Building a Nanobody Against a DUF2188 Domain, One Replacement at a Time

The target is a DUF2188 domain-containing protein from Actinomycetes, and the sequence shown may be just one domain of it: MPGRPDPAGTSEGPAGGAAADAPWTWRYETADGHVTGHSETFDSQSDAETWLGTEFEDLLEHGVDKVTLLEGERVAYGMSLHES

The binder is a nanobody, a single antibody domain that reaches its target mostly through three loops, CDR1, CDR2 and CDR3. The starting design is: QVQLQESGGGLVQPGGSLRLSCAASGRTDNVIQDSWFRQAPGKEREFVAVAFPSIGRIFYADSVQGRFTVSRDDAKNTVYLQMNSLKPEDTAVYYCAIALLDSYGDAPHYWGQGTQVTVSS

Co-folded model of the target and the binder:
């Protein structure tokens, strides 16, 4: 979530913030920063993250080095799929 | 309900180390991921690390790769962030979070209140 988390200690509730209506996707990138594709869309951040946990090995096999989590066009975060 | 409590923050010199703890009360075997984020004043929250317990993988932000290590003590229901070779740019409030699968099939994130880390001489 951008900014600090809510005091309630949970992610955005069912209504979410302004970005709750936007689909979540992973953007696929090479180590050089070239975009090579996107995942299917997900209804929530947790769904996207769970999907990545099952799919990252296939992404690596297909030449994806890094992924960036997007909510619509907003960048949530990115990470390398490589160990260490 | 799950409650998270971070600890271990403080003031440290550049090049120093700190170990943050994230103790979960009521943490269950339905945790699908553990994560750390940080937020410096005036900046957006930045990803630090995410662990996927079911597959034994931990992913790190490029800015902390090789310096920070996530570990877990299941007996204490606690996740740690070991931070080595600290730099002034690591100064931030650090938050832990978990995604916990609920009975509706959703996995909402639960967040701690944060712990301040300040790297300064």
């Amino acid at each position: 979530m951008p900014g600090r988390p809510d005091p309630a200690g949970t992610s955005e509730g069912p209504a979410g913030g302004a970005a709750a209506d936007a689909p979540w996707t992973w953007r696929y990138e090479t180590a050089d920063g070239h975009v090579t594709g996107h995942s299917e869309t997900f209804d929530s951040q947790s769904d996207a993250e769970t999907w990545l946990g099952t799919e990252f090995e296939d992404l690596l096999e297909h030449g994806v080095d890094k992924v960036t989590l997007l909510e619509g066009e907003r960048v949530a975060y990115g990470m390398s799929l490589h160990e260490s | 309900q799950v409650q998270l409590q971070e600890s271990g923050g403080g003031l440290v010199q550049p090049g120093g180390s700190l170990r943050l703890s994230c103790a979960a009360s009521g943490r269950t075997d339905n945790v699908i991921q553990d994560s750390w984020f940080r937020q410096a004043p005036g900046k957006e929250r930045e990803f630090v690390a995410v662990a996927f317990p079911s597959i034994g993988r931990i992913f790190y932000a490029d800015s902390v790769q090789g310096r920070f290590t996530v570990s877990r003590d299941d007996a204490k229901n606690t996740v740690y962030l070991q931070m080595n070779s600290l730099k002034p740019e690591d100064t931030a409030v650090y938050y832990c979070a978990i995604a916990l699968l609920d009975s509706y099939g959703d996995a909402p994130h639960y967040w701690g209140q944060g712990t301040q880390v300040t790297v300064s001489s």

Residues are numbered sequentially along each chain, not by an antibody scheme. The site combines a target helix running from Gln45 to Glu57, a strand with Tyr77 and Met79, and a loop from Leu81 to Ser84. The helix offers polar and acidic groups, then Gly53 and Phe56; the strand is greasier. In the starting design, the binder's Gln33 and His109 hydrogen-bond to the target's Glu49, Phe52 lies against Glu49 and Gly53, and Phe59 nestles among Phe56, Met79 and Leu81.

Every structure and outcome here is computed, not measured; nobody has tested these designs for binding. Each step alters the best design so far, which we call the baseline.

Is threonine in place of Pro108, in CDR3, a predicted upgrade over the baseline? No, it's a predicted downgrade, and the baseline stays. Pro108 only grazes the target's Ser46, and with threonine the model settles on no reliable arrangement. So slight a contact doesn't explain the loss.

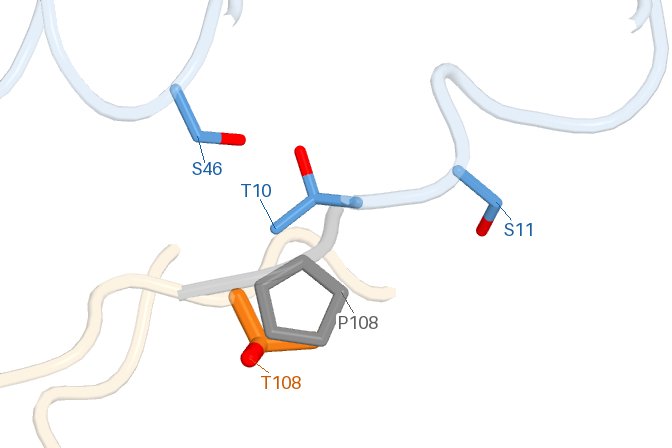
Threonine in place of Pro108, with the old side chain in gray, the new one in orange and the target's residues, including Ser46, in blue. Each close-up shows one of several predicted models, with close polar atoms joined by dashes; some don't hold up in repeat predictions, and the text doesn't count them.

What do two CDR3 replacements, leucine in place of Ala99 and aspartate in place of His109, do to the interaction? Together they are predicted to loosen it, so neither is kept. His109 hydrogen-bonds to the target's Ser46 and Glu49, while Ala99 just brushes Ser46. The new pose is too uncertain to read, but a negative aspartate near Glu49 probably doesn't help. The pair can't say which replacement costs more.

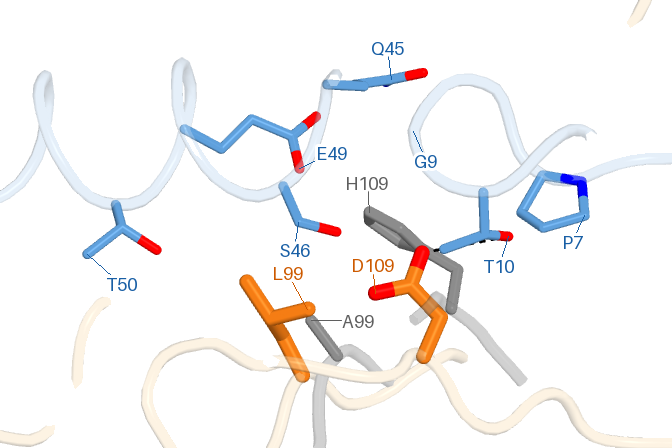
Leucine in place of Ala99 and aspartate in place of His109, near the target's Ser46, Glu49 and Thr50.

If we swap in serine for Phe52 in CDR2 and lysine for Tyr110 in CDR3, does the binder hold on any differently? Yes, it is predicted to lose hold, and the baseline is unchanged. Phe52 covers the target's Glu49 and Gly53, whereas Tyr110 has no steady contact. No dependable pose emerges. Serine is too small to replace the ring's surface, a likely part of the problem, though lysine's share is unknown.

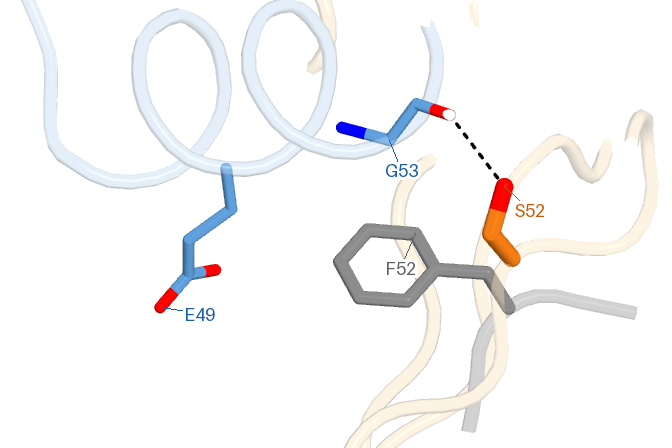
Serine in place of Phe52, beside the target's Glu49 and Gly53.

How would we characterise the effect of two tyrosines, one in place of Gln33 in CDR1 and one in place of Phe52 in CDR2? Favourable: predicted binding improves by a large margin, and both become part of the baseline. Tyr33 keeps the hydrogen bond to the target's Glu49 and now also lies against Ser46 and Thr50. Tyr52 still covers Glu49 and Gly53, and its side chain adds a hydrogen bond to Glu49's backbone. Tyrosine pairs a broad ring with a polar hydroxyl, which plausibly suits this mixed surface. The pose shifts too, and the two contributions can't be separated.

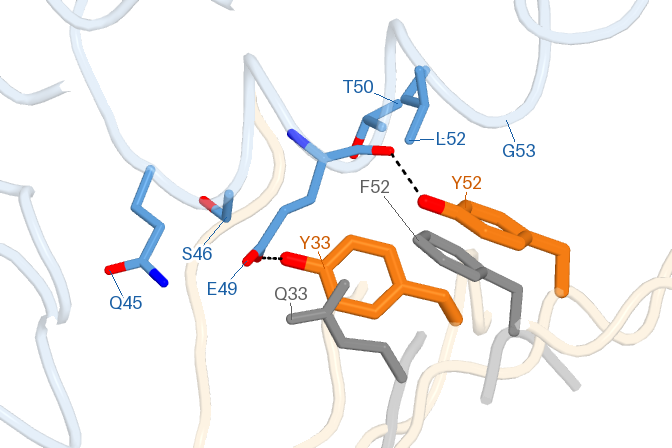
Tyrosine in place of Gln33 and of Phe52, near the target's Ser46, Glu49, Thr50 and Gly53.

Is arginine in place of Ala107, in CDR3, an upgrade over this new baseline? Yes, it's a predicted upgrade, and it is carried forward. Ala107 uses its own backbone to hydrogen-bond to the target's Ser46 and Asp47. Arg107 instead forms a salt bridge with Asp47. The binder's His109 loses its contacts with Gln45 and Glu49 as the pose shifts, but the pairing of opposite charges probably outweighs that.

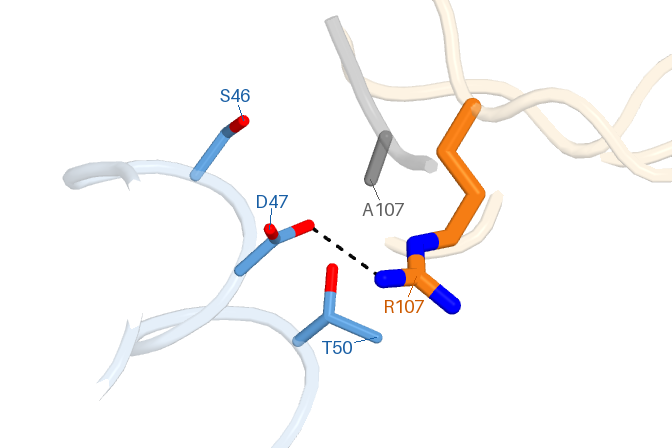
Arginine in place of Ala107, near the target's Ser46, Asp47 and Thr50.

What does leucine in place of Ala99, this time alone, do to the interaction? It is predicted to loosen it, so alanine stays. Ala99 has no steady contact here, and leucine gains only a light touch on the target's Ser46 and Thr50. Meanwhile the binder's Tyr33 loses Thr50, Phe37 loses Tyr77 and His109 loses Ser46. The added bulk may be disturbing better-placed neighbours.

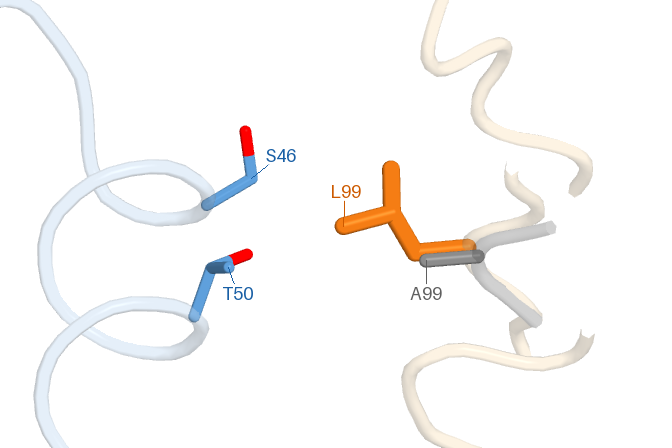
Leucine in place of Ala99, with the old binder laid onto the new pose, near the target's Ser46 and Thr50.

If we swap in lysine for Phe59, in CDR2, does the binder hold on any differently? Yes, it is predicted to lose hold badly, and the baseline stands. Phe59 sits among the target's Phe56, Met79 and Leu81, and with lysine the model finds no trustworthy pose. A charged chain is likely a poor match for such greasy surroundings.

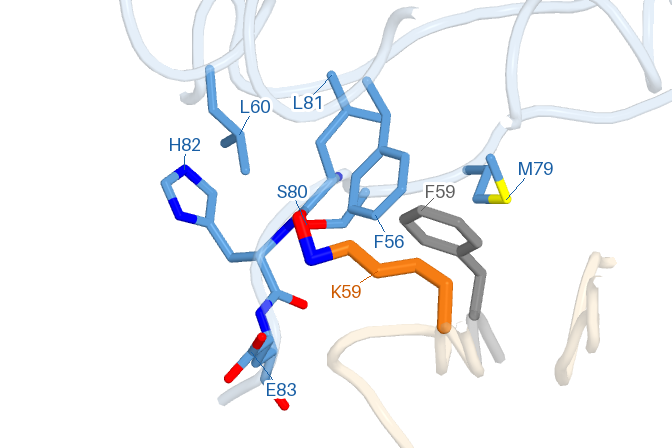
Lysine in place of Phe59, near the target's Phe56, Met79 and Leu81.

How would we characterise a gentler change there, tyrosine in place of Phe59, made together with histidine in place of Asp106 in CDR3? Unfavourable: predicted binding suffers heavily, and neither is kept. Asp106 has no steady target contact, while Phe59 has the same greasy neighbours as before. The pose is again unreliable. Tyrosine's hydroxyl may be unwelcome among them, but histidine's part can't be ruled out.

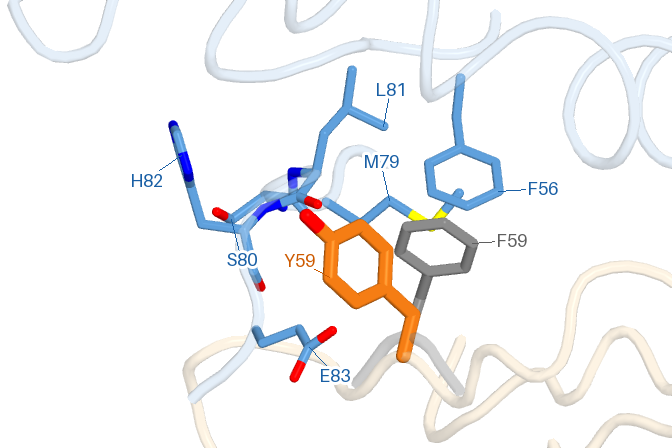
Tyrosine in place of Phe59, with the variant laid onto the earlier design's pose, near the target's Phe56, Met79 and Leu81.

Is proline in place of Ile55, in CDR2, an upgrade over the baseline? Yes, it's a predicted upgrade, and proline joins the baseline. Both residues lie against the target's Phe56, so the contacts don't explain the gain. The pose shifts, and proline's rigidity may steady the loop, but that is only a possibility.

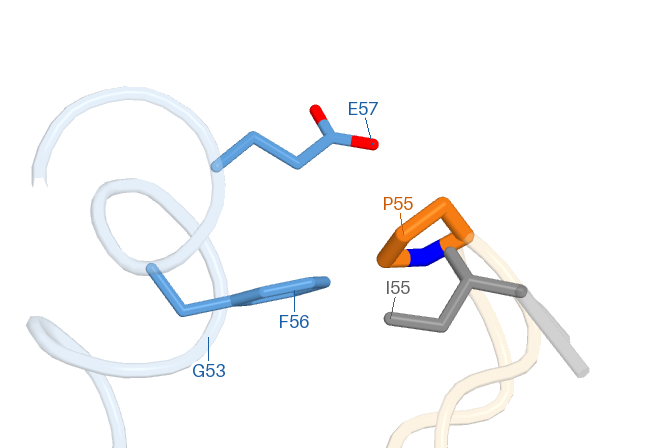
Proline in place of Ile55, near the target's Gly53, Phe56 and Glu57.

What does glutamate in place of Tyr52 do to the interaction? It is predicted to loosen it severely, so tyrosine stays. Tyr52 lies over the target's Glu49 and Gly53 and hydrogen-bonds to Glu49's backbone. Glutamate leaves no pose worth interpreting. It removes the ring and probably sets one negative charge near another.

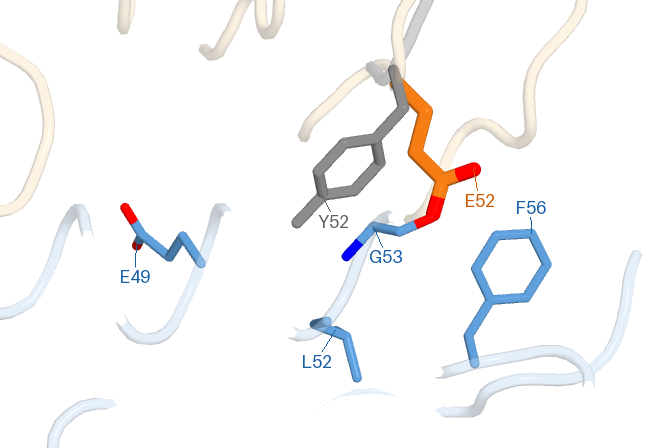
Glutamate in place of Tyr52, with the variant laid onto the earlier design's pose, near the target's Glu49, Gly53 and Phe56.

If we swap threonine in for Pro108 again, now in the improved baseline, does the binder hold on any differently? Not really; the prediction is about the same, and proline is retained. Neither residue has a steady target contact here. The pose shifts, and the binder's Arg107 comes to rest against the target's Thr50, with no clear benefit.

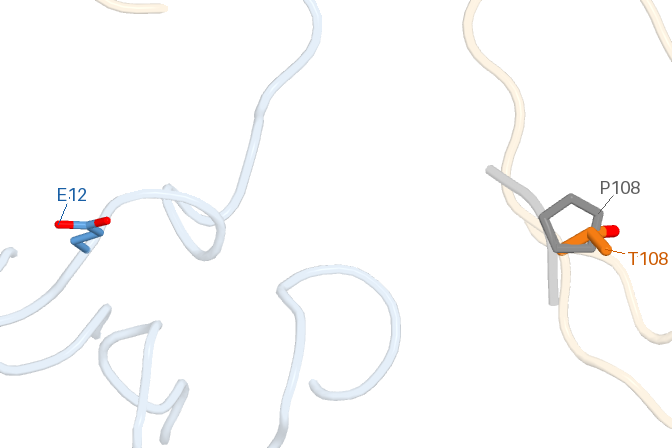
Threonine in place of Pro108 in the later design, with the target's Glu12 drawn.

How would we characterise asparagine in place of Asp34, in CDR1? Neutral: predicted binding is essentially unaltered, and the baseline keeps aspartate. Neither residue steadily touches the target, so losing this negative charge probably matters little, even though the pose moves somewhat.

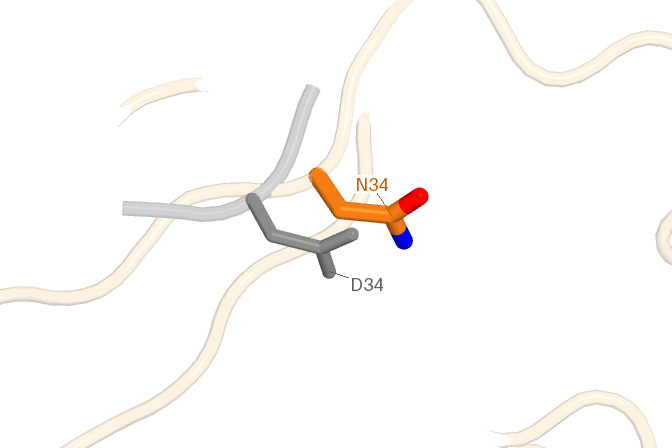
Asparagine in place of Asp34, with no target residue close enough to be drawn.

Is asparagine in place of Tyr52 an upgrade over the baseline? No, it's a predicted downgrade, and a large one, so Tyr52 remains. Asparagine is polar but uncharged, yet the model still reaches no firm pose. The likely common thread with serine and glutamate is the missing aromatic ring, which covers the target's Glu49 and Gly53.

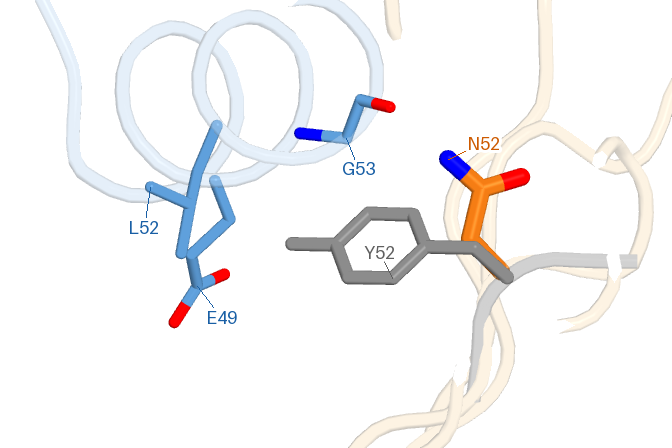
Asparagine in place of Tyr52, with the variant laid onto the earlier design's pose, near the target's Glu49, Leu52 and Gly53.

What does glycine in place of Arg107 do to the interaction? It is predicted to loosen it, and arginine stays. The salt bridge with the target's Asp47 disappears, leaving a faint touch on Ser46. Glycine has no side chain to offer, so the lost charge pairing is the likely reason.

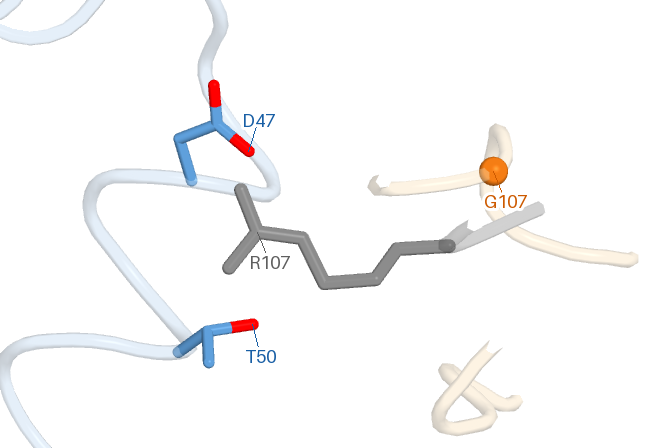
Glycine in place of Arg107, near the target's Asp47 and Thr50.

If we swap in threonine for Pro108 and aspartate for His109 together, does the binder hold on any differently? Yes, it is predicted to lose hold, and the baseline is unchanged. Asp109 hydrogen-bonds to the target's Ser46, where His109 packed against it, and the binder's Tyr33 loses Thr50. Threonine alone was neutral in this same baseline, so suspicion falls on aspartate, whose negative charge probably sits poorly beside an acidic helix.

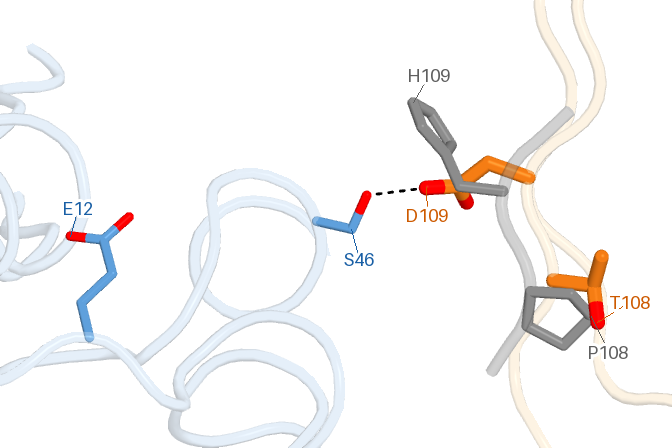
Threonine in place of Pro108 and aspartate in place of His109, near the target's Glu12 and Ser46.

How would we characterise tryptophan in place of Tyr33, paired with arginine in place of Tyr110? Unfavourable: predicted binding suffers greatly, and neither is adopted. Trp33 touches the target's Ser46, Glu49 and Thr50 and hydrogen-bonds to Thr50, but Tyr33's hydrogen bond to Glu49 is gone. That loss may matter more than the extra surface. Residue 110 has no steady contact either way, though arginine's influence isn't isolated.

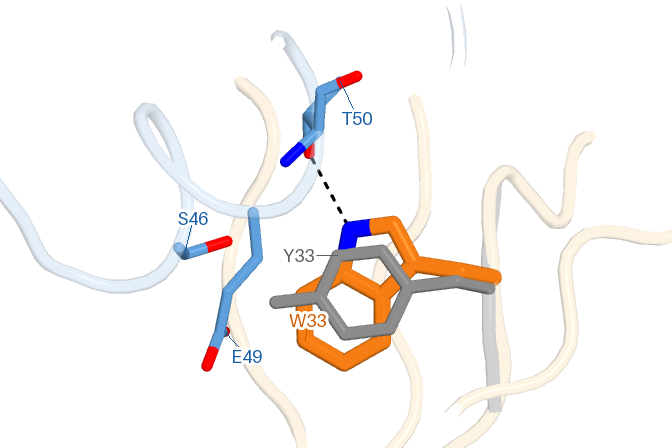
Tryptophan in place of Tyr33, near the target's Ser46, Glu49 and Thr50.

Is leucine in place of Tyr33, along with alanine in place of Pro108, an upgrade over the baseline? No, it's a predicted downgrade, and the baseline stands. Leu33 still lies against the target's Glu49 and Thr50 but can't hydrogen-bond to Glu49 through its side chain, a plausible cost. The binder also adopts a different pose, and alanine, which touches nothing steadily, can't be excluded as a contributor.

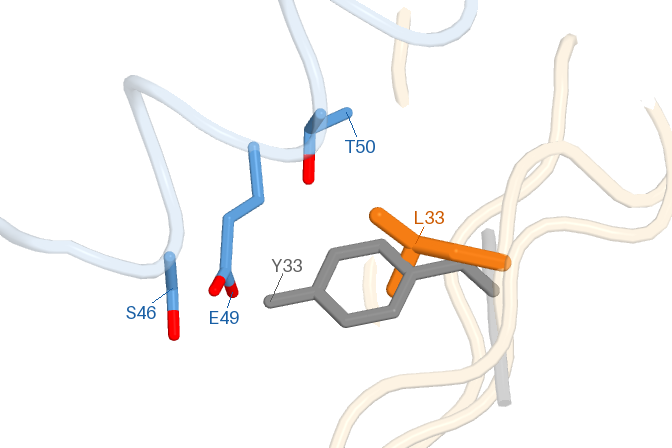
Leucine in place of Tyr33, near the target's Ser46, Glu49 and Thr50.

The best design overall therefore carries four replacements: Tyr33, Tyr52, Pro55 and Arg107. It is predicted to bind far better than the starting design, with a confidently modelled interface: QVQLQESGGGLVQPGGSLRLSCAASGRTDNVIYDSWFRQAPGKEREFVAVAYPSPGRIFYADSVQGRFTVSRDDAKNTVYLQMNSLKPEDTAVYYCAIALLDSYGDRPHYWGQGTQVTVSS

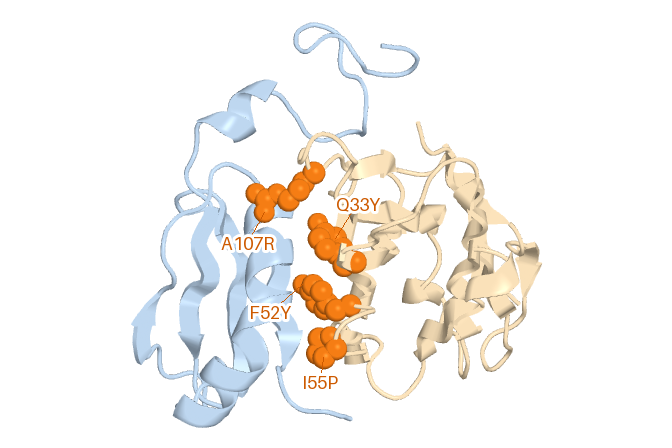
The whole final complex, with the target in pale blue, the binder in pale orange and the side chains that differ from the start as orange spheres.

What does this target want from a binder? Along its helix, the predictions favor tyrosine at binder positions 33 and 52, where a ring and a hydroxyl meet Glu49 and its neighbours. The two arrived together, so their separate worth is unknown. At 52, every non-aromatic replacement fared worse, though serine had a partner. At 33, tryptophan and leucine both lost ground, each alongside a second change.

Position 107 gives the cleanest lesson: arginine, facing the target's Asp47, helped when added and was missed when removed. Position 59 favors phenylalanine against Phe56, Met79 and Leu81; lysine alone was costly, and tyrosine fared no better in a pair. Proline is favored at 55, for reasons the contacts leave open.

The predictions advise against bulk at 99, where alanine is preferred, and against acids facing the helix. Glutamate at 52 did badly alone, and aspartate at 109 did badly in both pairs. Positions 34 and 108 look more forgiving in the later baseline, at least to asparagine and threonine respectively. The binder's Phe37, Phe47 and Val50, which meet the strand at Tyr77 and Met79, were never varied; keeping them greasy is a sensible default rather than a tested rule.